# Reading a nanobody interface on a HicB antitoxin

The landmark of this site is a phenylalanine on one of the target's helices, with a strand running nearby and charged residues toward either end. The target is a type II toxin-antitoxin system HicB family antitoxin from Cytophagales, possibly just one domain of it, and the binder is a 124-residue nanobody. Nothing here is measured experimentally: structures and binding effects alike are computational predictions.

Target: MKLTATIQKSEDGWFVGQIKELPAVIEQGKSVEELKKNLSEALEFYLETQRLLFDKTHQNQFFLKEEEFAFA

Starting nanobody: QVQLQQSGGGLVQAGGSLRLSCAASGRTEDINVVGWFRQAPGKEREFVGGIHWEVGGTTYADSVRGRFTISRDDAKATVYLQMNSLKPEDTAVYYCATSSDLVVTRIPRLYDIWGQGTQVTVSS

The two are predicted to dock like this:
């Protein structure tokens, strides 16, 4: 399963993109390649922020373990 | 409403350090992220880095990664930009800005409230 980015070219020459599945992730770049790099960094930041928010709101809970979860 | 008051800045020799402050007031509960931007003469406004207000996670532009650090002081409702190993190409007016609804982004027009800017000049 993959995420979907919209890509638009704005009048000032910037490429702007947004992740459909996670609309708060929106970026720009001078090329499509730069835009994709910036989207990837913004997505990574979003995911790390969500992990930190989870930890802050669940400080008093005991978990048996944490595991990486991969899906296809 | 949120208001951002910047302080710090000035003239420093290459290799030196400065710390910029961005103090928030008003409805600070509406702040989700704070971004730092800079603009050198004749250039477009450039993303420097940003911080999530609630949890303090940070992200940086490649040009400053490892040299600049963003932090916050919850008691003072203030975000700092610590700039180390400064280079002449870091010379610019630095701005902090905030958004209520987005993650940190490089797109300046998506930030709602802007600080007034502070000049940083790095001499060789």
């Amino acid at each position: 399963m993959k995420l979907t980015a919209t890509i638009q070219k704005s009048e000032d020459g910037w490429f702007v993109g947004q992740i459909k599945e996670l609309p708060a992730v929106i970026e720009q770049g001078k090329s499509v390649e730069e835009l994709k790099k910036n989207l990837s960094e913004a997505l990574e930041f979003y995911l790390e922020t969500q992990r930190l928010l989870f930890d802050k709101t669940h400080q008093n809970q005991f978990f048996l373990k944490e595991e990486e979860f991969a899906f296809a | 409403q949120v208001q951002l008051q910047q302080s710090g800045g000035g003239l420093v020799q290459a290799g030196g350090s400065l710390r910029l402050s961005c103090a928030a007031s008003g409805r600070t509960e509406d702040i989700n992220v704070v971004g730092w931007f800079r603009q050198a003469p004749g250039k477009e406004r450039e993303f420097v880095g940003g911080i999530h207000w609630e949890v303090g996670g940070t992200t940086y532009a490649d040009s400053v990664r490892g040299r600049f650090t963003i932090s916050r002081d919850d008691a003072k409702a203030t975000v700092y930009l610590q700039m180390n190993s400064l280079k002449p190409e870091d010379t610019a007016v630095y701005y902090c800005a905030t958004s209520s609804d987005l993650v940190v982004t490089r797109i300046p027009r998506l930030y709602d409230i802007w600080g007034q800017g502070t000049q940083v000049t790095v001499s060789s």

Numbering runs sequentially along each chain and follows no antibody scheme. That phenylalanine is the target's F45. The helical part of the site also includes N38, E41, A42, Y46, T49, L52, L53 and K56, while the strand supplies I26, E27 and Q28.

The nanobody's CDR2 lies along the helical surface, and CDR3 spans helix and strand. Substitutions are always in the binder, and each round is compared with the template, meaning the best design so far.

## Round 1: L102→F

L102, in CDR3, only grazes the target's A24. Bottom line on L102→F: predicted binding is essentially unaffected, so the template stays.

The ring rests against target A24 and I26. Next door, the binder's V103 gains a backbone hydrogen bond with A24 and contact with target F45. These additions bring no clear benefit, so a longer contact list need not mean a better design.

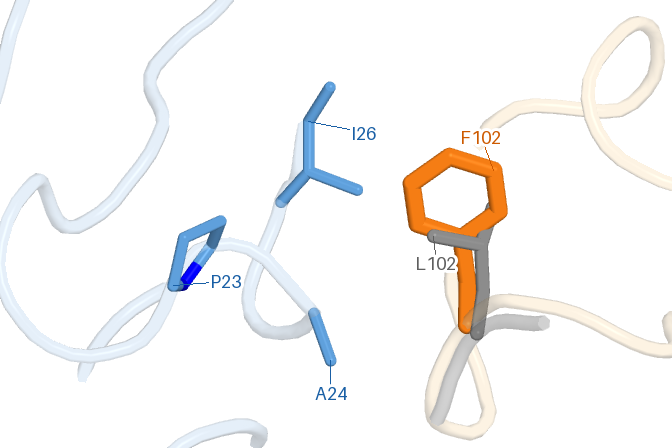
L102→F near target P23, A24 and I26, with the old side chain gray, the new one orange and target residues blue. Only one of the repeated predictions is pictured each time, with dashes for its possible hydrogen bonds; the description keeps to bonds found in a majority of the models.

## Round 2: R106→Y

R106, in CDR3, forms salt bridges with target E27 and E41 and a hydrogen bond with N38. Under the R106→Y variant, interaction with the target is predicted to be strongly disfavoured, and arginine stays.

Tyrosine keeps a backbone hydrogen bond to E27 and still lies against E27 and N38, but the salt bridges and the N38 hydrogen bond disappear. Filling the space is apparently not enough: this acidic spot seems to need a positive charge.

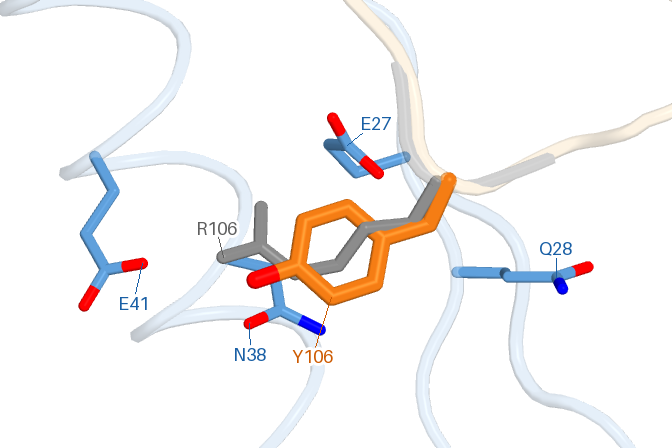
R106→Y with target E27, Q28, N38 and E41.

## Round 3: V104→L

V104, in CDR3, sits against the target's F45. For the V104→L variant, we'd expect binding on par with the template's, so it is not adopted.

Leucine touches the same ring and finds no other partner. Valine probably already supplies the hydrophobic contact available here.

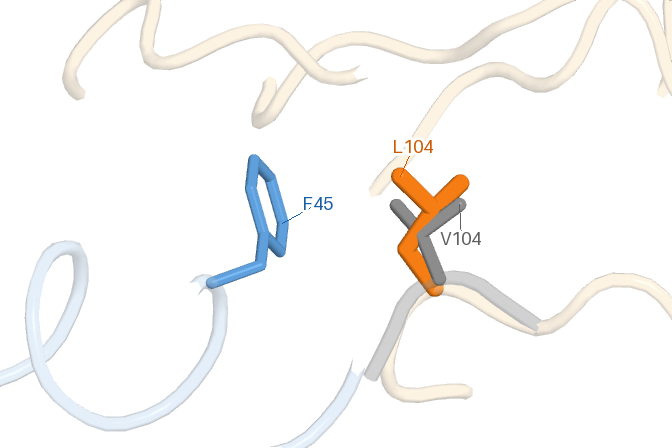
V104→L beside target F45.

## Round 4: I107→L

I107, in CDR3, lies across the target's strand at I26, E27 and Q28. In the prediction, I107→L seems to diminish affinity, and isoleucine is retained.

Leucine keeps those partners and even reaches target V16, but the binder's V103 loses target A24. The two side chains are isomers, so shape is the likely issue: branching next to the backbone may seat the loop better.

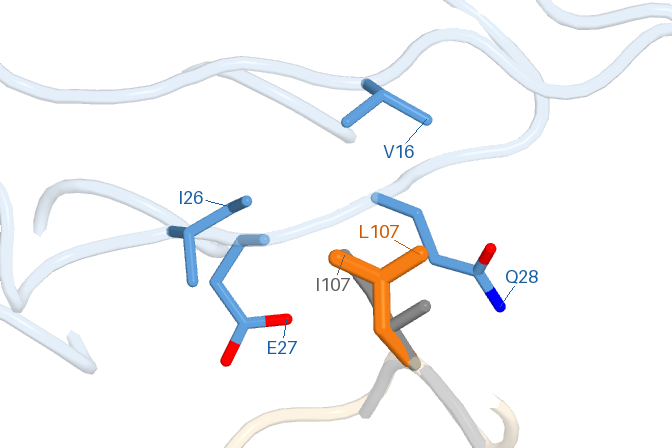
I107→L with target V16, I26, E27 and Q28.

## Round 5: V55→F

V55, in CDR2, nestles against target L52 and L53. The V55→F variant is predicted to bind the target worse and is dropped.

Phenylalanine adds target T49 and K56, at its neighbours' expense. The binder's H52 and E54 both lose L53, and E54 loses its backbone hydrogen bond to K56. The larger ring plausibly props CDR2 away from the helix.

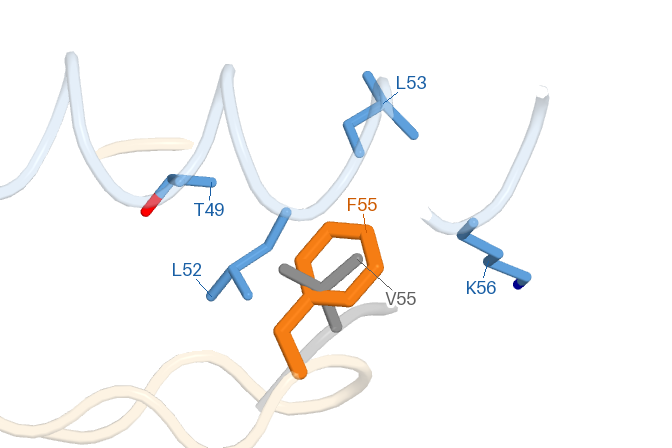
V55→F against target T49, L52, L53 and K56.

## Round 6: L102→Q

This time the binder's L102, with its faint touch on target A24, becomes polar. If the binder is given L102→Q, it will likely bind the target no differently, so the template is unchanged.

Glutamine only brushes target F45, T49 and L53. With aliphatic, aromatic and polar residues faring alike, this position appears permissive in the starting loop.

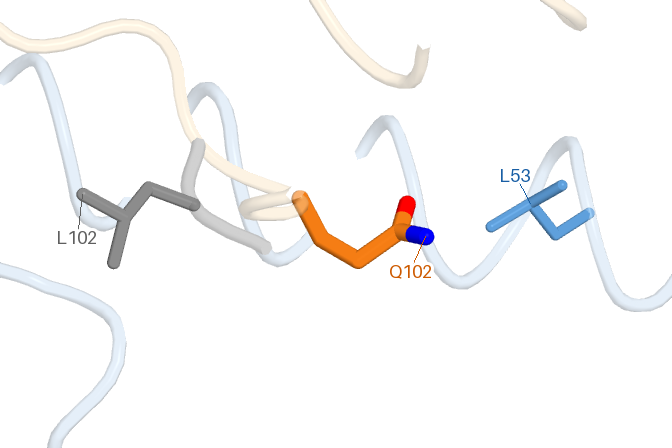
L102→Q near target L53, with the old binder superimposed on the new pose.

## Round 7: I107→S

Here the binder's I107, which covers target I26, E27 and Q28, becomes small and polar. Bottom line on I107→S: much poorer predicted binding, and isoleucine stays.

Serine touches and hydrogen-bonds to Q28 but no longer reaches I26 or E27, while the binder's R106 settles against target E41. The new hydrogen bond is probably poor compensation for the lost hydrophobic cover.

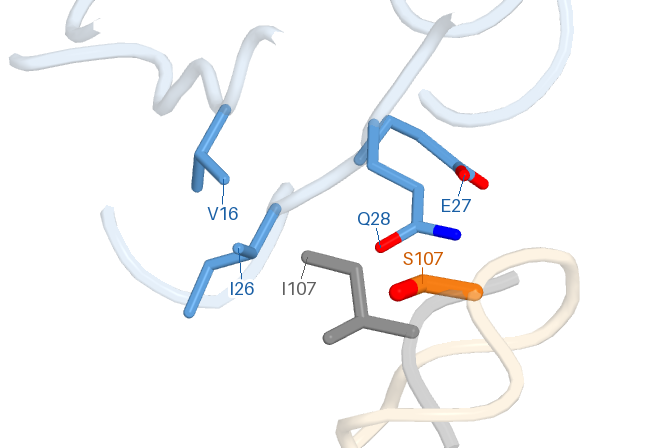
I107→S with target V16, I26, E27 and Q28.

## Round 8: T105→G

T105, in CDR3, hydrogen-bonds to the backbone of target I26. Under the T105→G variant, the modelled interaction is disfavoured, so threonine remains.

Glycine has no hydroxyl for that bond and merely skims I26 and E27. The binder's V103 also loses target Y46, and E54 loses its backbone bond to target K56. Threonine may well be pinning the loop to the strand.

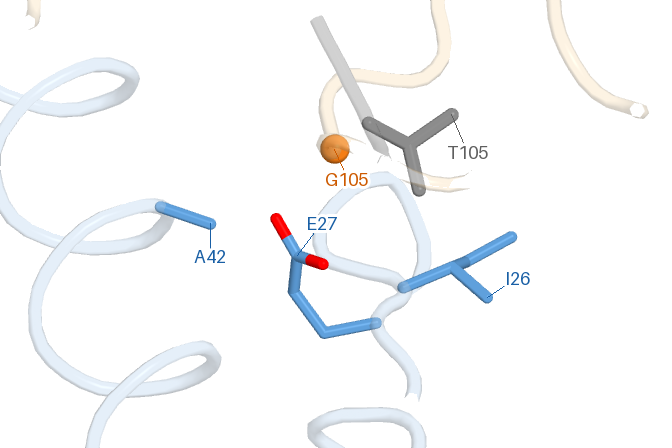
T105→G near target I26, E27 and A42.

## Round 9: T105→I

This substitution keeps the branched shape of the binder's T105 but removes the hydroxyl that reaches the target's I26 backbone. For the T105→I variant, we'd expect weaker binding than the template's, and it is set aside.

Isoleucine contacts target A42 and F45 instead. In the binder, V103 trades A24 for F45, V104 loses F45, and L110 loses I26. Since both glycine and isoleucine fall short, the hydrogen bond probably matters more than bulk.

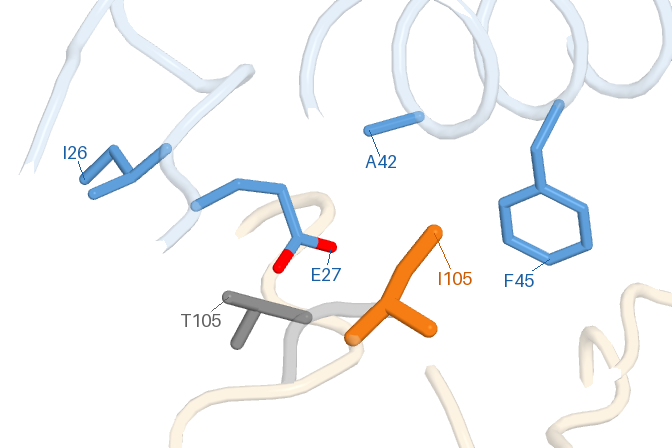
T105→I among target I26, E27, A42 and F45.

## Round 10: T58→W

T58, in CDR2, has only a glancing contact with target F45. T58→W seems to diminish computed affinity and is not kept.

Tryptophan engages F45 no better, so placing an aromatic near that ring does not guarantee stacking. The contacts do not explain the drop.

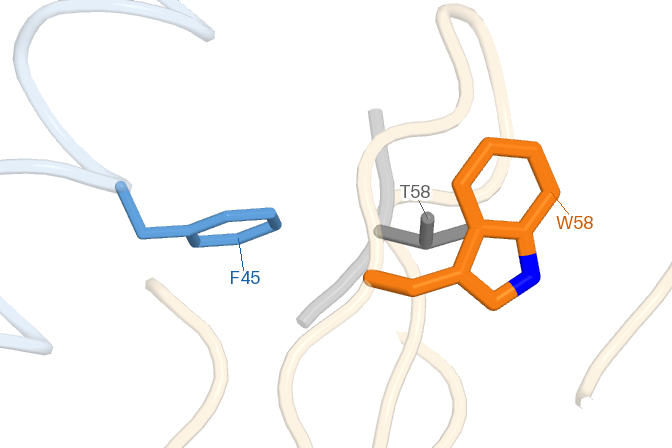
T58→W near target F45.

## Round 11: E54→R

E54, in CDR2, leans on target L53 and K56, making both a salt bridge and a backbone hydrogen bond with K56. The E54→R variant binds the target worse in the model, so glutamate stays.

Only the backbone bond survives. Reversing the charge removes the salt bridge and puts a cation near a lysine, which likely accounts for the loss.

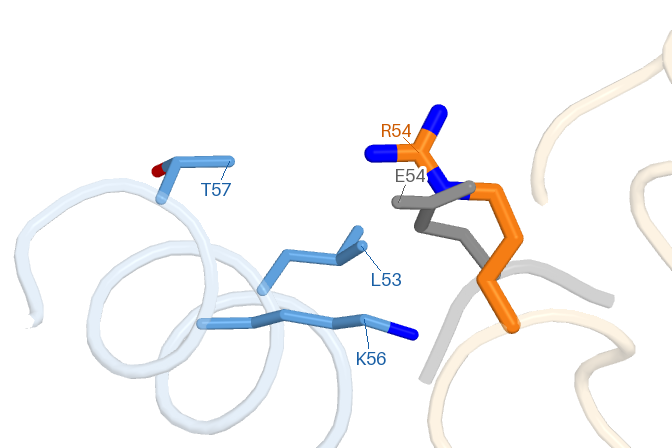
E54→R with target L53, K56 and T57.

## Round 12: I107→N

The binder's I107, spanning target I26 to Q28, now becomes an amide of roughly similar size. If the binder is given I107→N, it will likely bind the target far worse, and the template stands.

Asparagine retains only Q28, and a new salt bridge between binder R109 and target D12 does not rescue it. Both polar replacements lose I26 and E27 and do much more harm than leucine, suggesting that hydrophobicity comes first here and shape second.

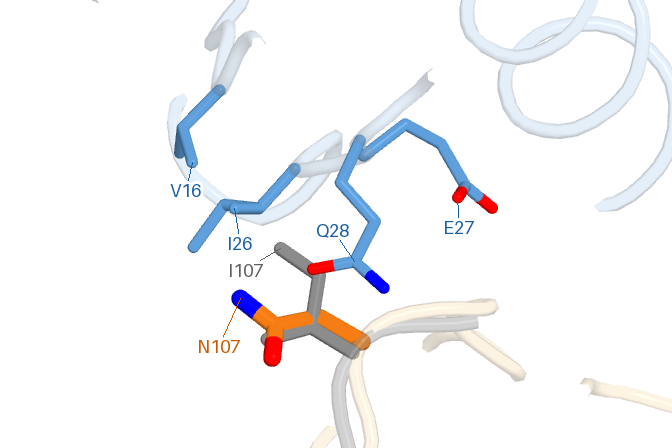
I107→N with target V16, I26, E27 and Q28.

## Round 13: D101→G

D101, in CDR3, has no lasting contact with the target. Bottom line on D101→G: improved predicted binding, and this becomes the new template.

Glycine makes no steady contact either. The gains lie elsewhere: the binder's L102 now sits firmly against target A24 and Y46, and V55 reaches target T49. Glycine's backbone freedom may let the loop settle, or removing the negative charge may help, and this round cannot separate the two.

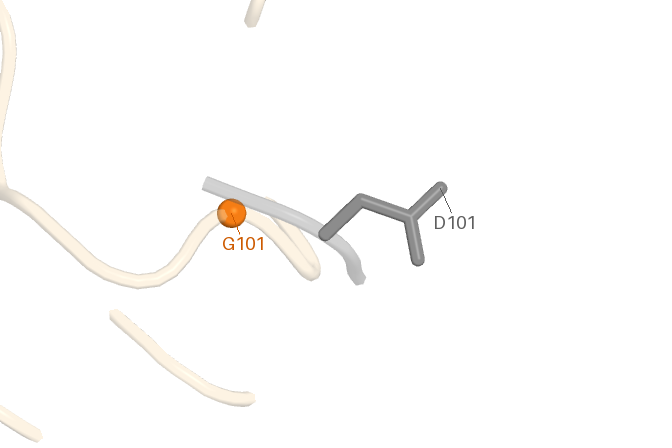
D101→G, with no target residue close enough to be drawn.

## Round 14: L110→I

L110, in CDR3, touches the target's I26. Under the L110→I variant, interaction with the target is predicted to be about the same, so the G101 template carries on unaltered.

Isoleucine holds no steady contact with the target. Losing I26 at no evident cost suggests that this contact is peripheral.

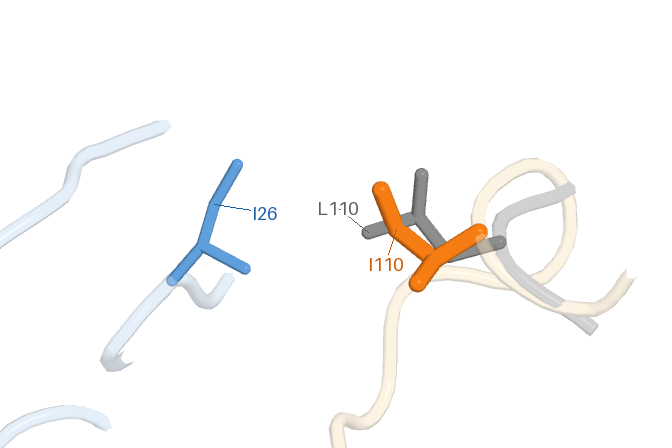
L110→I near target I26.

## Round 15: V103→L

In the current template, CDR3's V103 fits among target A24, V25, F45 and Y46. For the V103→L variant, we'd expect binding weaker than the template's, and valine is retained.

Leucine keeps only A24 and Y46, and the contacts that binder L102 and V55 gained in round 13 vanish. The space seems sized for valine, with a longer side chain disturbing its surroundings.

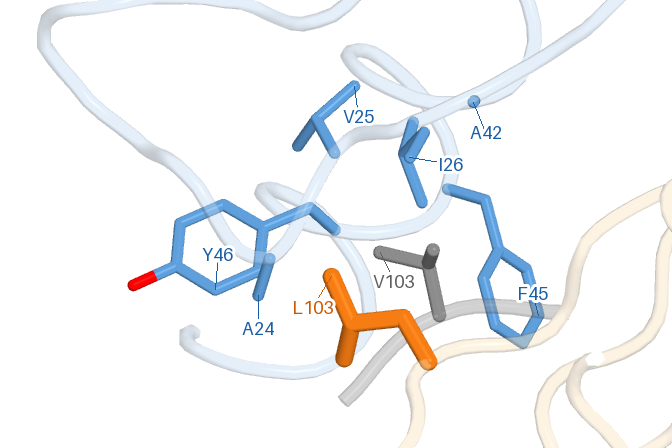
V103→L among target A24, V25, I26, A42, F45 and Y46.

## Round 16: H52→D

H52, in CDR2, rests against target T49 and L53. H52→D seems to diminish affinity in the calculation and is discarded.

Aspartate keeps T49 but loses L53, and the binder's V103 loses target V25 and F45. A short, charged side chain is presumably a poor match for this largely nonpolar helix face.

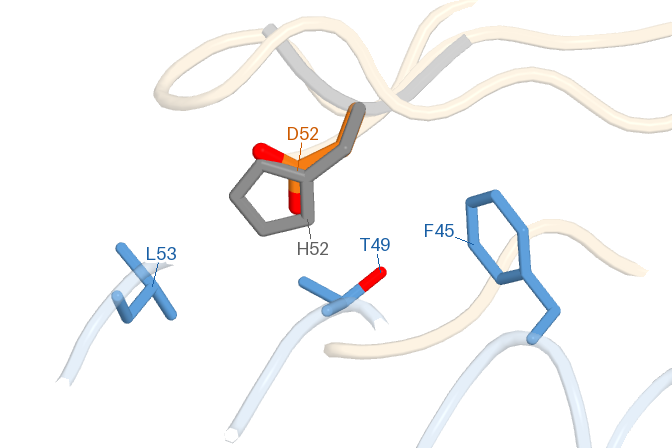
H52→D with target F45, T49 and L53.

## Round 17: L110→A

Now the binder's L110, in contact with target I26, is trimmed to a methyl group. The L110→A variant is expected to bind the target about as well, and leucine stays in the template.

Like isoleucine, alanine has no persistent target contact. Together they imply that position 110 contributes little.

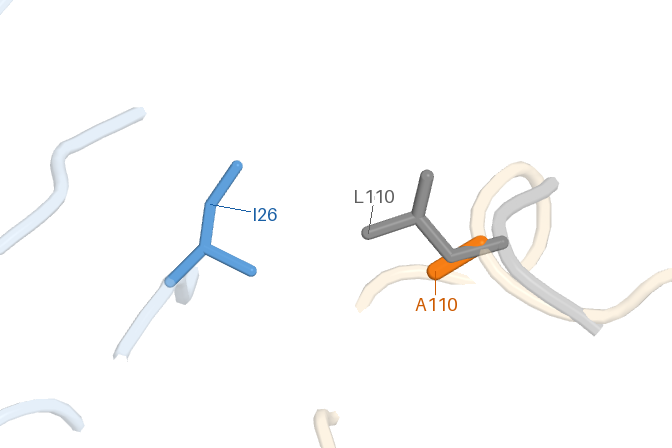
L110→A near target I26.

## Round 18: V104→P

The binder's V104, against target F45, is replaced by a residue whose ring restricts the backbone. If the binder is given V104→P, it will likely bind the target better, and this joins G101 in the template.

Proline keeps the F45 contact, while the binder's V103 exchanges target V25 for A42. Leucine made no difference on the earlier template, so the benefit probably comes from shaping the loop. Proline also tends to sit well against aromatic rings.

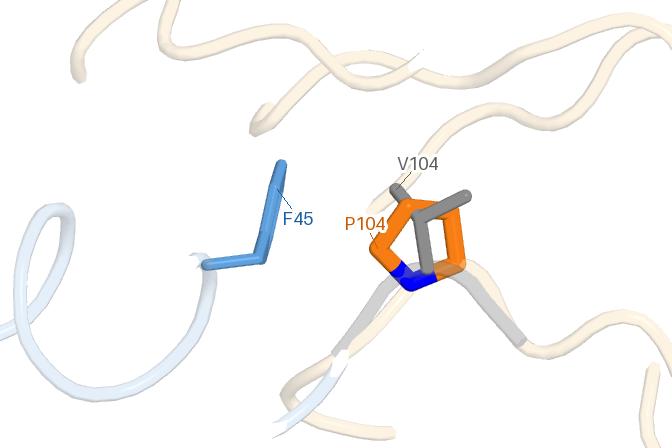
V104→P beside target F45.

## Round 19: G50→R

G50, in CDR2, makes only a slight contact with target F45. Bottom line on G50→R: far poorer predicted binding, so glycine stays.

Arginine gains a salt bridge with target E27 and lies against F45. However, binder T59 loses F45, L102 loses target A24, and V103 loses target A42. The long side chain likely crowds a spot that needs room, and it may compete with binder R106 for E27.

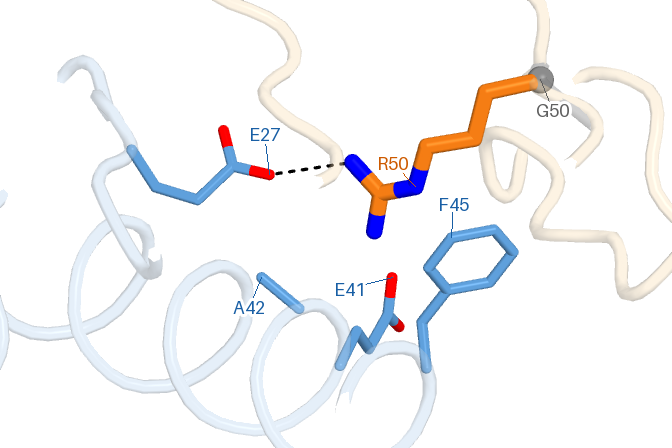
G50→R among target E27, E41, A42 and F45.

## What this target wants from a binder

The best design carries D101→G + V104→P. It is predicted to bind far better than the starting nanobody, and its interface is modelled with confidence.

Final nanobody: QVQLQQSGGGLVQAGGSLRLSCAASGRTEDINVVGWFRQAPGKEREFVGGIHWEVGGTTYADSVRGRFTISRDDAKATVYLQMNSLKPEDTAVYYCATSSGLVPTRIPRLYDIWGQGTQVTVSS

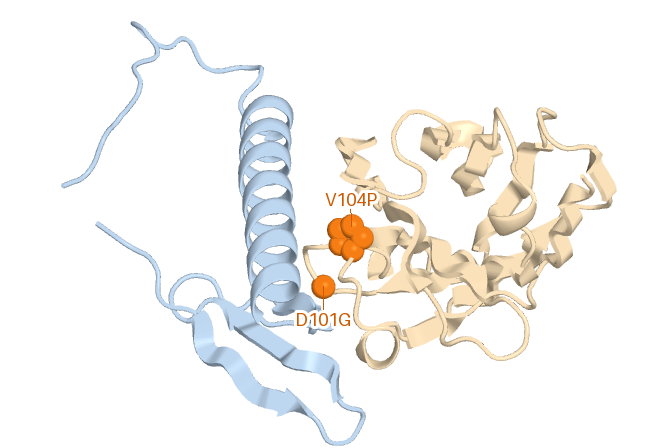
The whole final complex, with the target pale blue, the binder pale orange and the changed side chains at 101 and 104 as orange spheres.

Along the target's strand, the predictions favour a hydroxyl at binder position 105 for the I26 backbone, arginine at 106 between E27 and E41, and isoleucine at 107 over I26 to Q28. Tyrosine at 106 and polar residues at 107 are especially costly.

Around the target's F45 and Y46, they favour compact residues: valine at binder position 103, proline at 104 and glycine at 50. Glycine at 101 appears to help indirectly. Further along the helical surface, histidine at 52 and valine at 55 suit T49, L52 and L53, while glutamate at 54 complements K56.

Position 110 looks tolerant, as does 102 in the starting loop. The binder's framework salt bridges, E44 to target K30 and D62 to target K37, persist but are untested.

Above all, the predictions argue against extra bulk at 50, 55, 58 and 103, and against gaining a new contact by displacing neighbours that already fit.